# Fitting a nanobody to a thiol-specific antioxidant domain

How can one binder satisfy nonpolar side chains, charged groups and exposed backbone at the same site? The target is an alkyl hydroperoxide reductase subunit C/thiol-specific antioxidant domain-containing protein from Burkholderiaceae. Its site sets a largely nonpolar helix face beside strands and loops bearing acidic residues. Covering nonpolar surface is generally favorable, but polar groups that lose their water need new partners.

Target sequence: MRETGQLSGRGGEVDVIDASVPLLSHDYTHRYLRDVMGRRGLIVIGVDKAGERGFQMLYRFSDICDRLEACGVNVIFVYQKESARHVHDATSRSGARYRQRPCLFLDDDGQFFVGPPHPKSLRVVYLDRDMRRLDTAEIAVRNETWDPLLRAFFAQVIASVMH

Starting nanobody (VHH): QVQLVESGGGVVQPGRSLRLSCAASGSTSSIFYMGWYRQAPGKQRELVASIEVGDGSTNYADSVKGRFTISRDNSKNTMYLQMNSLKPEDTAVYYCYALSVGSRVRGRFQYSEYWGQGTQVTVSS

Here is the predicted structure of the unmutated complex.
Amino acid sequence: MRETGQLSGRGGEVDVIDASVPLLSHDYTHRYLRDVMGRRGLIVIGVDKAGERGFQMLYRFSDICDRLEACGVNVIFVYQKESARHVHDATSRSGARYRQRPCLFLDDDGQFFVGPPHPKSLRVVYLDRDMRRLDTAEIAVRNETWDPLLRAFFAQVIASVMH
Amino acid sequence: QVQLVESGGGVVQPGRSLRLSCAASGSTSSIFYMGWYRQAPGKQRELVASIEVGDGSTNYADSVKGRFTISRDNSKNTMYLQMNSLKPEDTAVYYCYALSVGSRVRGRFQYSEYWGQGTQVTVSS
């Protein structure tokens, strides 16, 4: 029998990202978080392994990401350097316009995320315009419950900016 | 706290139907998402079908599309899975899942995951 009543998701007491580290865009230019910041903030999603999952995330969540951006909150996905080939392959199959948006990045120096990740986890950070951490979550992707957890995080951000 | 109670599992012949139910009780007003997951012997647990409470959006695994239907009775906080045209490949333990989203506590986003005990579905000739 499975037990219930587990509290999950948390804000970290240690910085999750280093905003001074530039990220490599799919168009081979380096960008800073200030370059992609929205009017009401930025959600950064760190993906431990890109592969097909990285592409699927952009596609899978496109509607709610559009809603976030309409509310002034931009969303970006940051992959490890080793995933560059998988990210390229995935983006080449979905159309050029999609790849030209500055929403898909690589941590090519390996210094953007602070501290070791848990294996197969998404590291999610919501930042205000001053780069202050408003919320964080670490979401294990071992089973399919990562999808509703990420959607819940997005919904909470939408609710917070509409107050 | 949320408690999930499943029912409706059993042994059936291929091509027959079953209806699973998952009754949610407790602090159910914060439930954001409910779903059915299944785990066959030697395999990882996988999503079968899900429903978002707010807008009623549903999602299905490719292997069950057109055969299974998820629904929810908001007045009873009960989720159903209608499983038609069952195949031996559908044999698994089926788990009810609920995701609850709470108010922020000390500025922190809060959510909780709840699982039922599981109910066995066996499809054999």

All structures here are modeled, and every binding outcome is a prediction from those models, not a measurement. Numbering runs sequentially along each chain, without an antibody scheme.

Initially, the binder's CDR1 residues F32 and Y33 and CDR3 residues L99 and F109 lie against the target helix, while framework residues Y37 and W115 meet target T145. Each design is compared with its parent sequence, the best so far. Mutations are always in the binder.

## CDR3 along the target's strands and loops

The first design changes S to P at position 103, and predicted binding is essentially unchanged. Neither residue keeps steady contact with the target. Binder Q110 and S112 gain contacts with target Q6 and T4, respectively, without evident benefit, so the parent sequence stays.

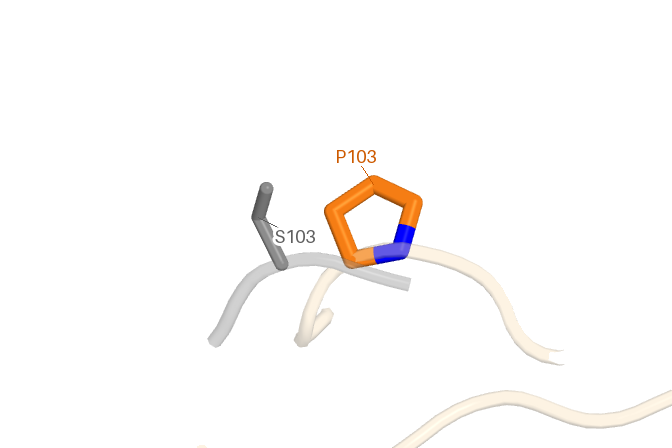
S to P at position 103, with the old side chain gray and the new one orange; target residues, blue in close-ups, are too distant to appear here. The close-ups each come from a single predicted structure, whose polar contacts are dashed; the text goes by what most predictions agree on, which may be fewer bonds.

Combining S to P at position 103 with Y to A at position 111 makes predicted binding stronger. Y111 lies against target S8, G9 and L149, whereas A111 forms a backbone-to-backbone hydrogen bond with target L7. Binder G107 and F109 gain similar bonds to target T136, and F109 reaches target A137. Only the alanine distinguishes this design from the previous one, so removing the ring probably lets the backbones approach. Both mutations enter the parent sequence.

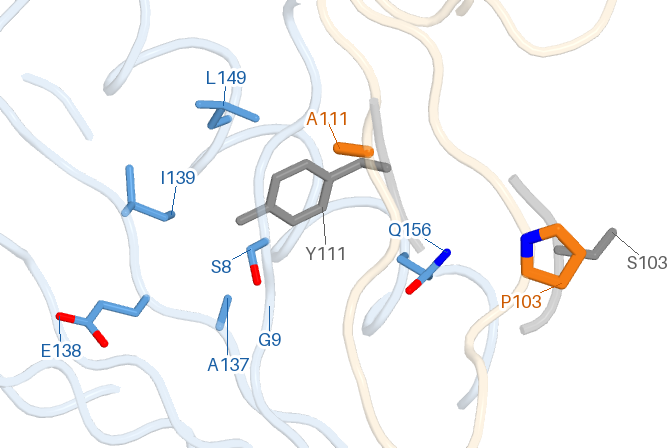
Y to A at position 111 and S to P at position 103, with target residues including S8, G9, A137 and L149.

## CDR1 and the helix face

Changing F to W at position 32 leaves the prediction about level. Both rings cover target R151, A152 and A155, so the larger one appears to add nothing useful. The parent sequence keeps F32.

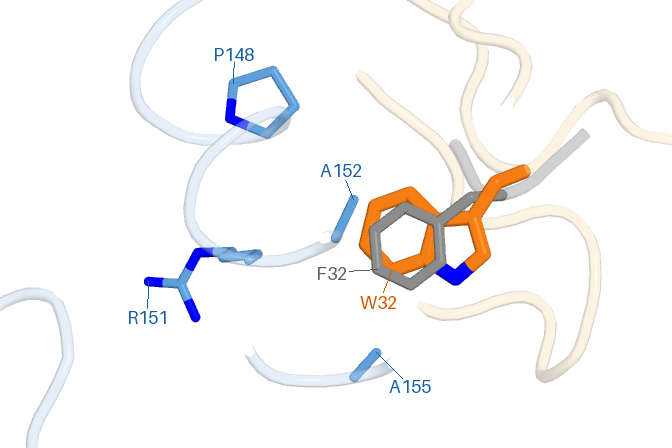
F to W at position 32, with target P148, R151, A152 and A155.

A design with Y to N at position 33 and A to Y at position 111 comes out behind in the prediction. N33 still touches target P148. Y111 recovers its contacts with target S8, G9 and L149, but the backbone bonds to target L7 and T136 disappear. This fits the idea that tyrosine holds the loop away, although N33 may share the blame.

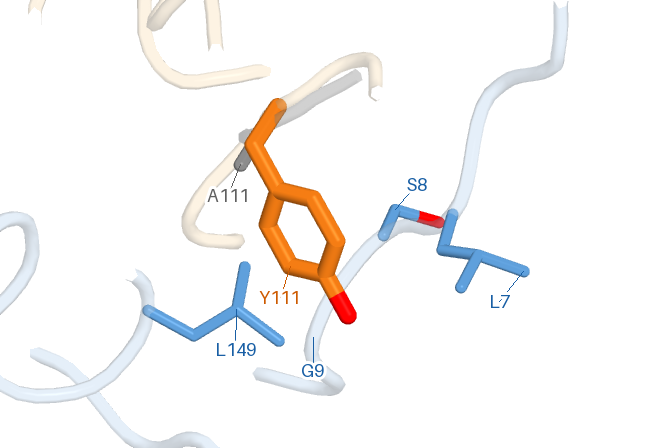
A to Y at position 111, with target L7, S8, G9 and L149.

With L to H at position 99, predicted binding is much weaker. In the parent sequence, this CDR3 leucine rests on target P148 and L149. The variant cannot be placed reliably, so its contacts are unknown, but a polar ring plausibly suits this hydrocarbon patch poorly.

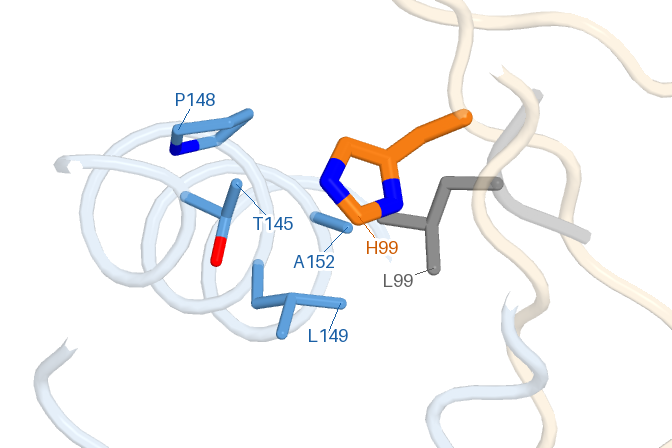
L to H at position 99, with target T145, P148, L149 and A152.

## CDR3 between helix and strand

Mutating R to P at position 104 gives a better predicted binder. Arginine touches target D135 and Q156 and forms a salt bridge with the aspartate. Proline gives up the bridge but keeps both neighbors, and binder V101 gains contact with target Q156. Proline restricts the backbone, so it may steady a useful loop shape that outweighs the charge pair. P104 joins the parent sequence.

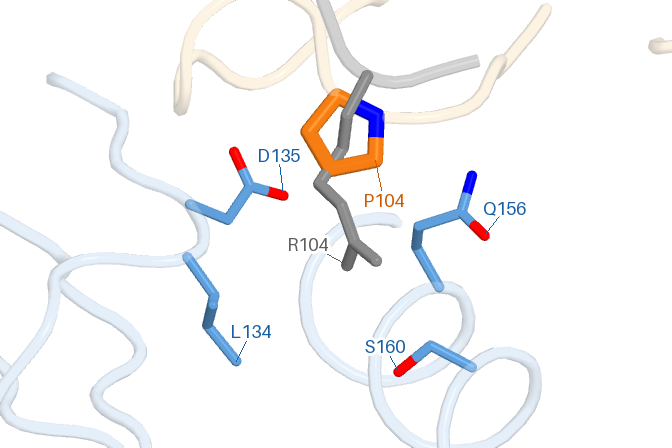
R to P at position 104, with target L134, D135, Q156 and S160.

Pairing V to I at position 101 with A to Q at position 111 weakens predicted binding. V101 sits against target A152 and Q156, which the larger isoleucine only grazes. Q111 reaches target L149 but lacks the backbone bond to target L7, and the salt bridge from binder R45 to target E144 is lost. Either mutation could be responsible.

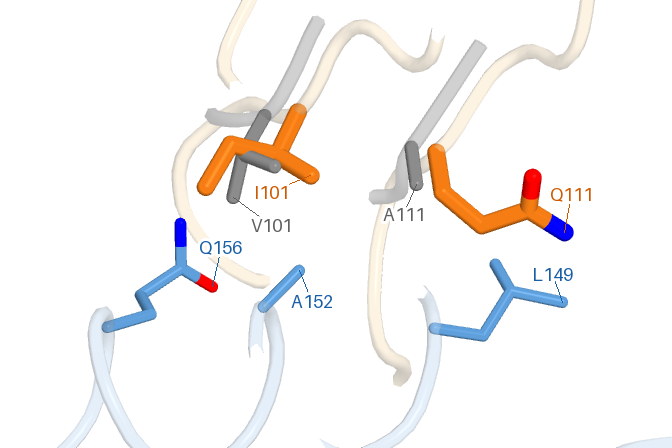
V to I at position 101 and A to Q at position 111, with target L149, A152 and Q156.

The design with P to D at position 104 and R to L at position 108 is a poorer predicted binder. D104 loses proline's contacts with target D135 and Q156. L108 touches target D135, replacing arginine's contact with target G9 and salt bridge to target E13. Binder G107 also loses its backbone bond. Adding negative charge and removing positive charge near acidic residues may both hurt.

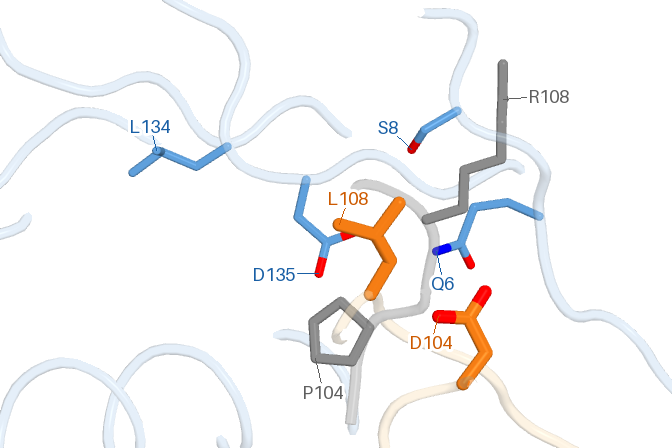
P to D at position 104 and R to L at position 108, with the old binder overlaid on the new pose beside target Q6, S8, L134 and D135.

Together, P to Y at position 103 and R to T at position 108 come out far behind in the prediction. Either residue at 103 only brushes target Q156. T108 trades the salt bridge with target E13 for a backbone hydrogen bond to target D135, which binder P104 no longer touches. Losing the charge pair and a proline's stiffness may matter, though the contacts do not clearly explain so large a drop.

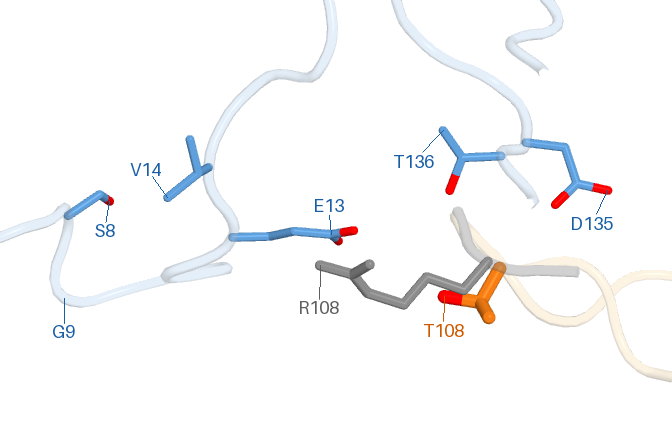
R to T at position 108, with target residues including G9, E13, D135 and T136.

When G to L at position 107 accompanies A to K at position 111, predicted binding is much weaker. L107 touches target E13 and still hydrogen-bonds to target T136, though no longer backbone to backbone. K111 meets target L149 but loses the bond to target L7. Added bulk at either position may disturb the close approach of the chains.

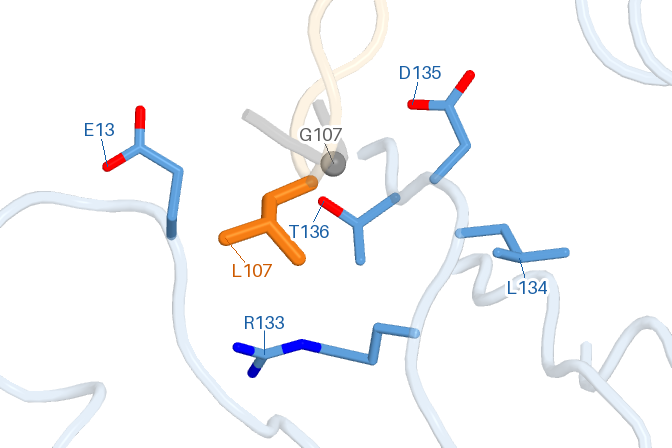
G to L at position 107, with target E13 and R133 through T136.

## The CDR1 and CDR2 periphery

Changing S to N at position 30 and D to S at position 55 makes no appreciable difference to predicted binding. Neither position engages the target consistently, before or after, which probably explains the tolerance. The parent sequence is retained.

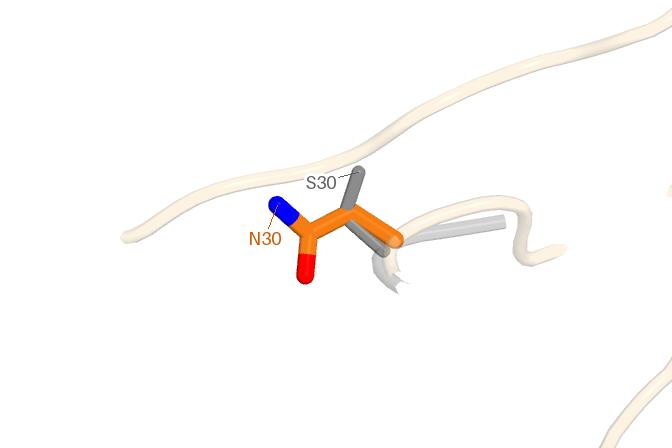
S to N at position 30, with no target residue near enough to draw.

## The helix face and neighboring backbone

A design carrying L to R at position 99 and R to L at position 108 is a far poorer predicted binder. It removes both the leucine on target P148 and L149 and the arginine paired with target E13, and no dependable bound arrangement emerges. Charge on the nonpolar patch is a plausible cause, echoing histidine at 99, but the two effects cannot be separated.

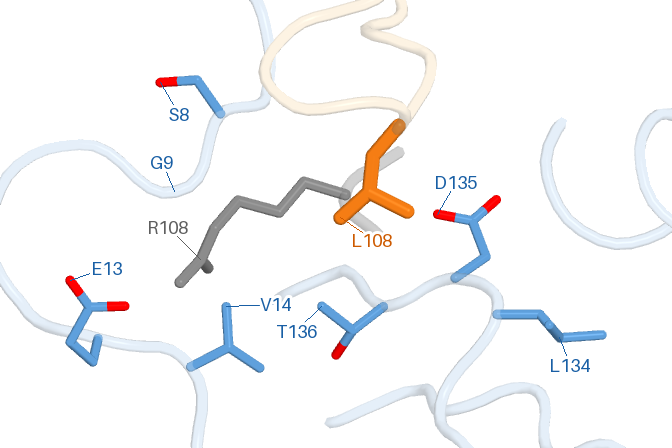
R to L at position 108, with the variant overlaid on the earlier pose near target G9, E13 and D135.

On its own, A to L at position 111 makes predicted binding much weaker. Alanine allows the backbone bond to target L7, while the leucine variant has no trustworthy placement. Since both are nonpolar, size is the likely problem.

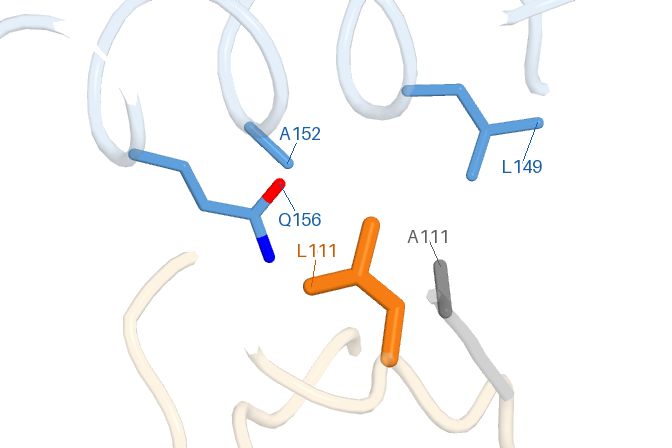
A to L at position 111, with target L149, A152 and Q156.

With F to W at position 32 and A to T at position 111, the design falls behind in the prediction. W32 keeps the same helix contacts. T111 touches target L149 without bonding to target L7, and binder R45 loses its salt bridge. Because tryptophan was neutral earlier, threonine is the likelier cause, suggesting that even a small branched side chain is too much here.

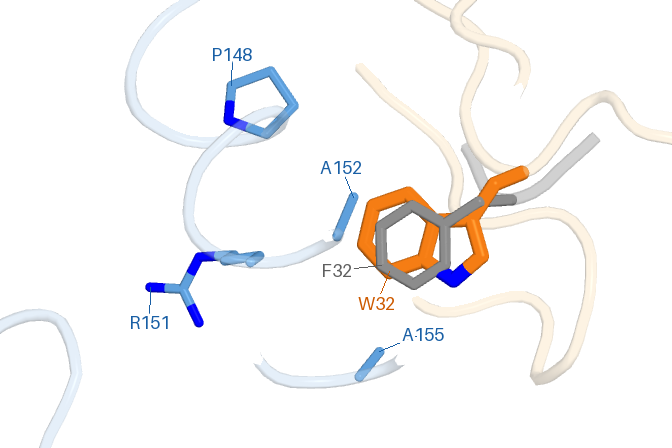
F to W at position 32, shown against target P148, R151, A152 and A155.

Mutating G to F at position 107 yields weaker predicted binding. The ring gains contact with target L134, but binder positions 107 and 109 both lose their backbone pairing with target T136. Glycine probably permits a close fit or backbone shape that neither phenylalanine nor leucine reproduces.

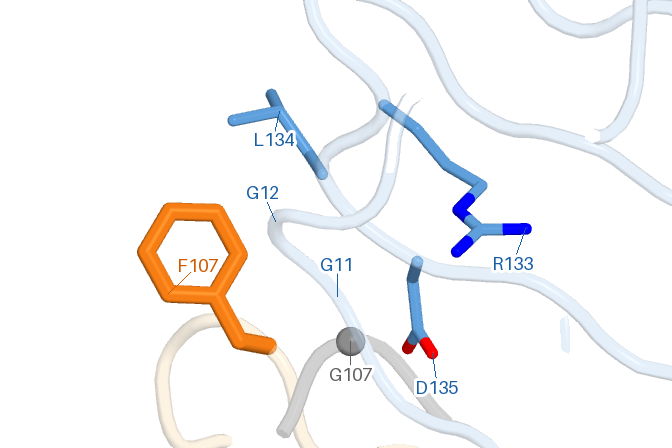
G to F at position 107, with target G11, G12, R133, L134 and D135.

Combining F to V at position 32 with F to R at position 109 puts the design far behind in the prediction. F32 normally covers target R151, A152 and A155, while F109 nestles among target L7, A137, A152 and F153. The variant's binding geometry is too uncertain to interpret. Shrinking one side chain and putting charge into a nonpolar cluster could each be costly.

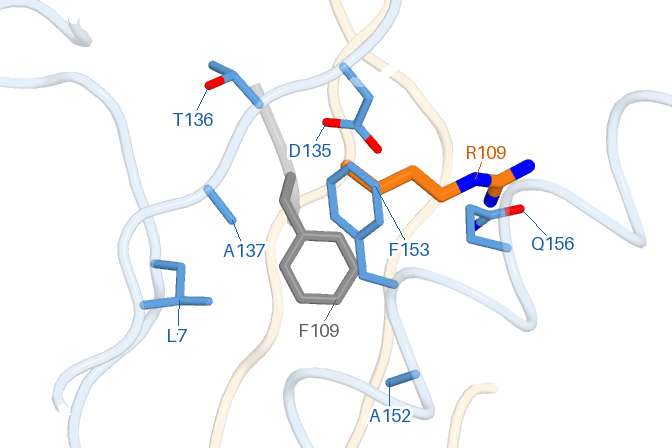
F to R at position 109, with the variant overlaid on the earlier pose near target L7, A137, A152 and F153.

## The whole interface

The best design carries S to P at position 103, R to P at position 104 and Y to A at position 111. Its predicted binding is much stronger than that of the starting nanobody, and its interface is modeled with confidence.

Final sequence: QVQLVESGGGVVQPGRSLRLSCAASGSTSSIFYMGWYRQAPGKQRELVASIEVGDGSTNYADSVKGRFTISRDNSKNTMYLQMNSLKPEDTAVYYCYALSVGPPVRGRFQASEYWGQGTQVTVSS

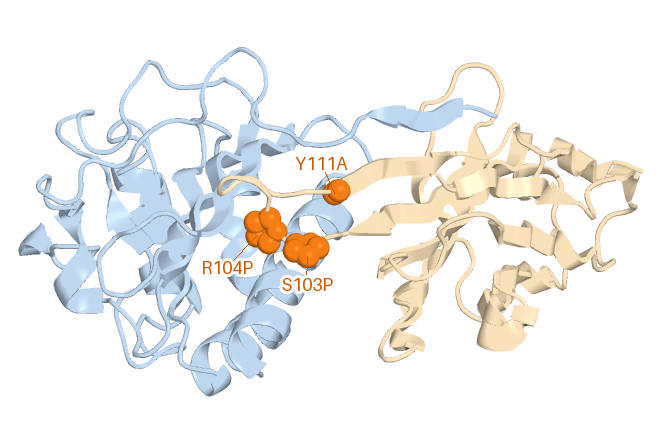
The final complex, with the target pale blue, the binder pale orange and side chains that differ from the start as orange spheres.

The predictions favor a binder that covers the target helix with nonpolar side chains: an aromatic ring at 32, leucine at 99 and phenylalanine at 109. They also favor a CDR3 that pairs with the target's backbone, binder G107 and F109 with target T136, and binder A111 with target L7. That pairing appears to need glycine at 107 and a side chain as small as alanine at 111. Proline is favored at 104, whereas proline at 103 shows no benefit alone.

Binder R108 and R45 complement target E13 and E144, although neither salt bridge is tested in isolation. The predictions argue against polar or charged groups on the nonpolar patches, and against bulk at 107 or 111, where a new side-chain contact comes at the expense of backbone pairing.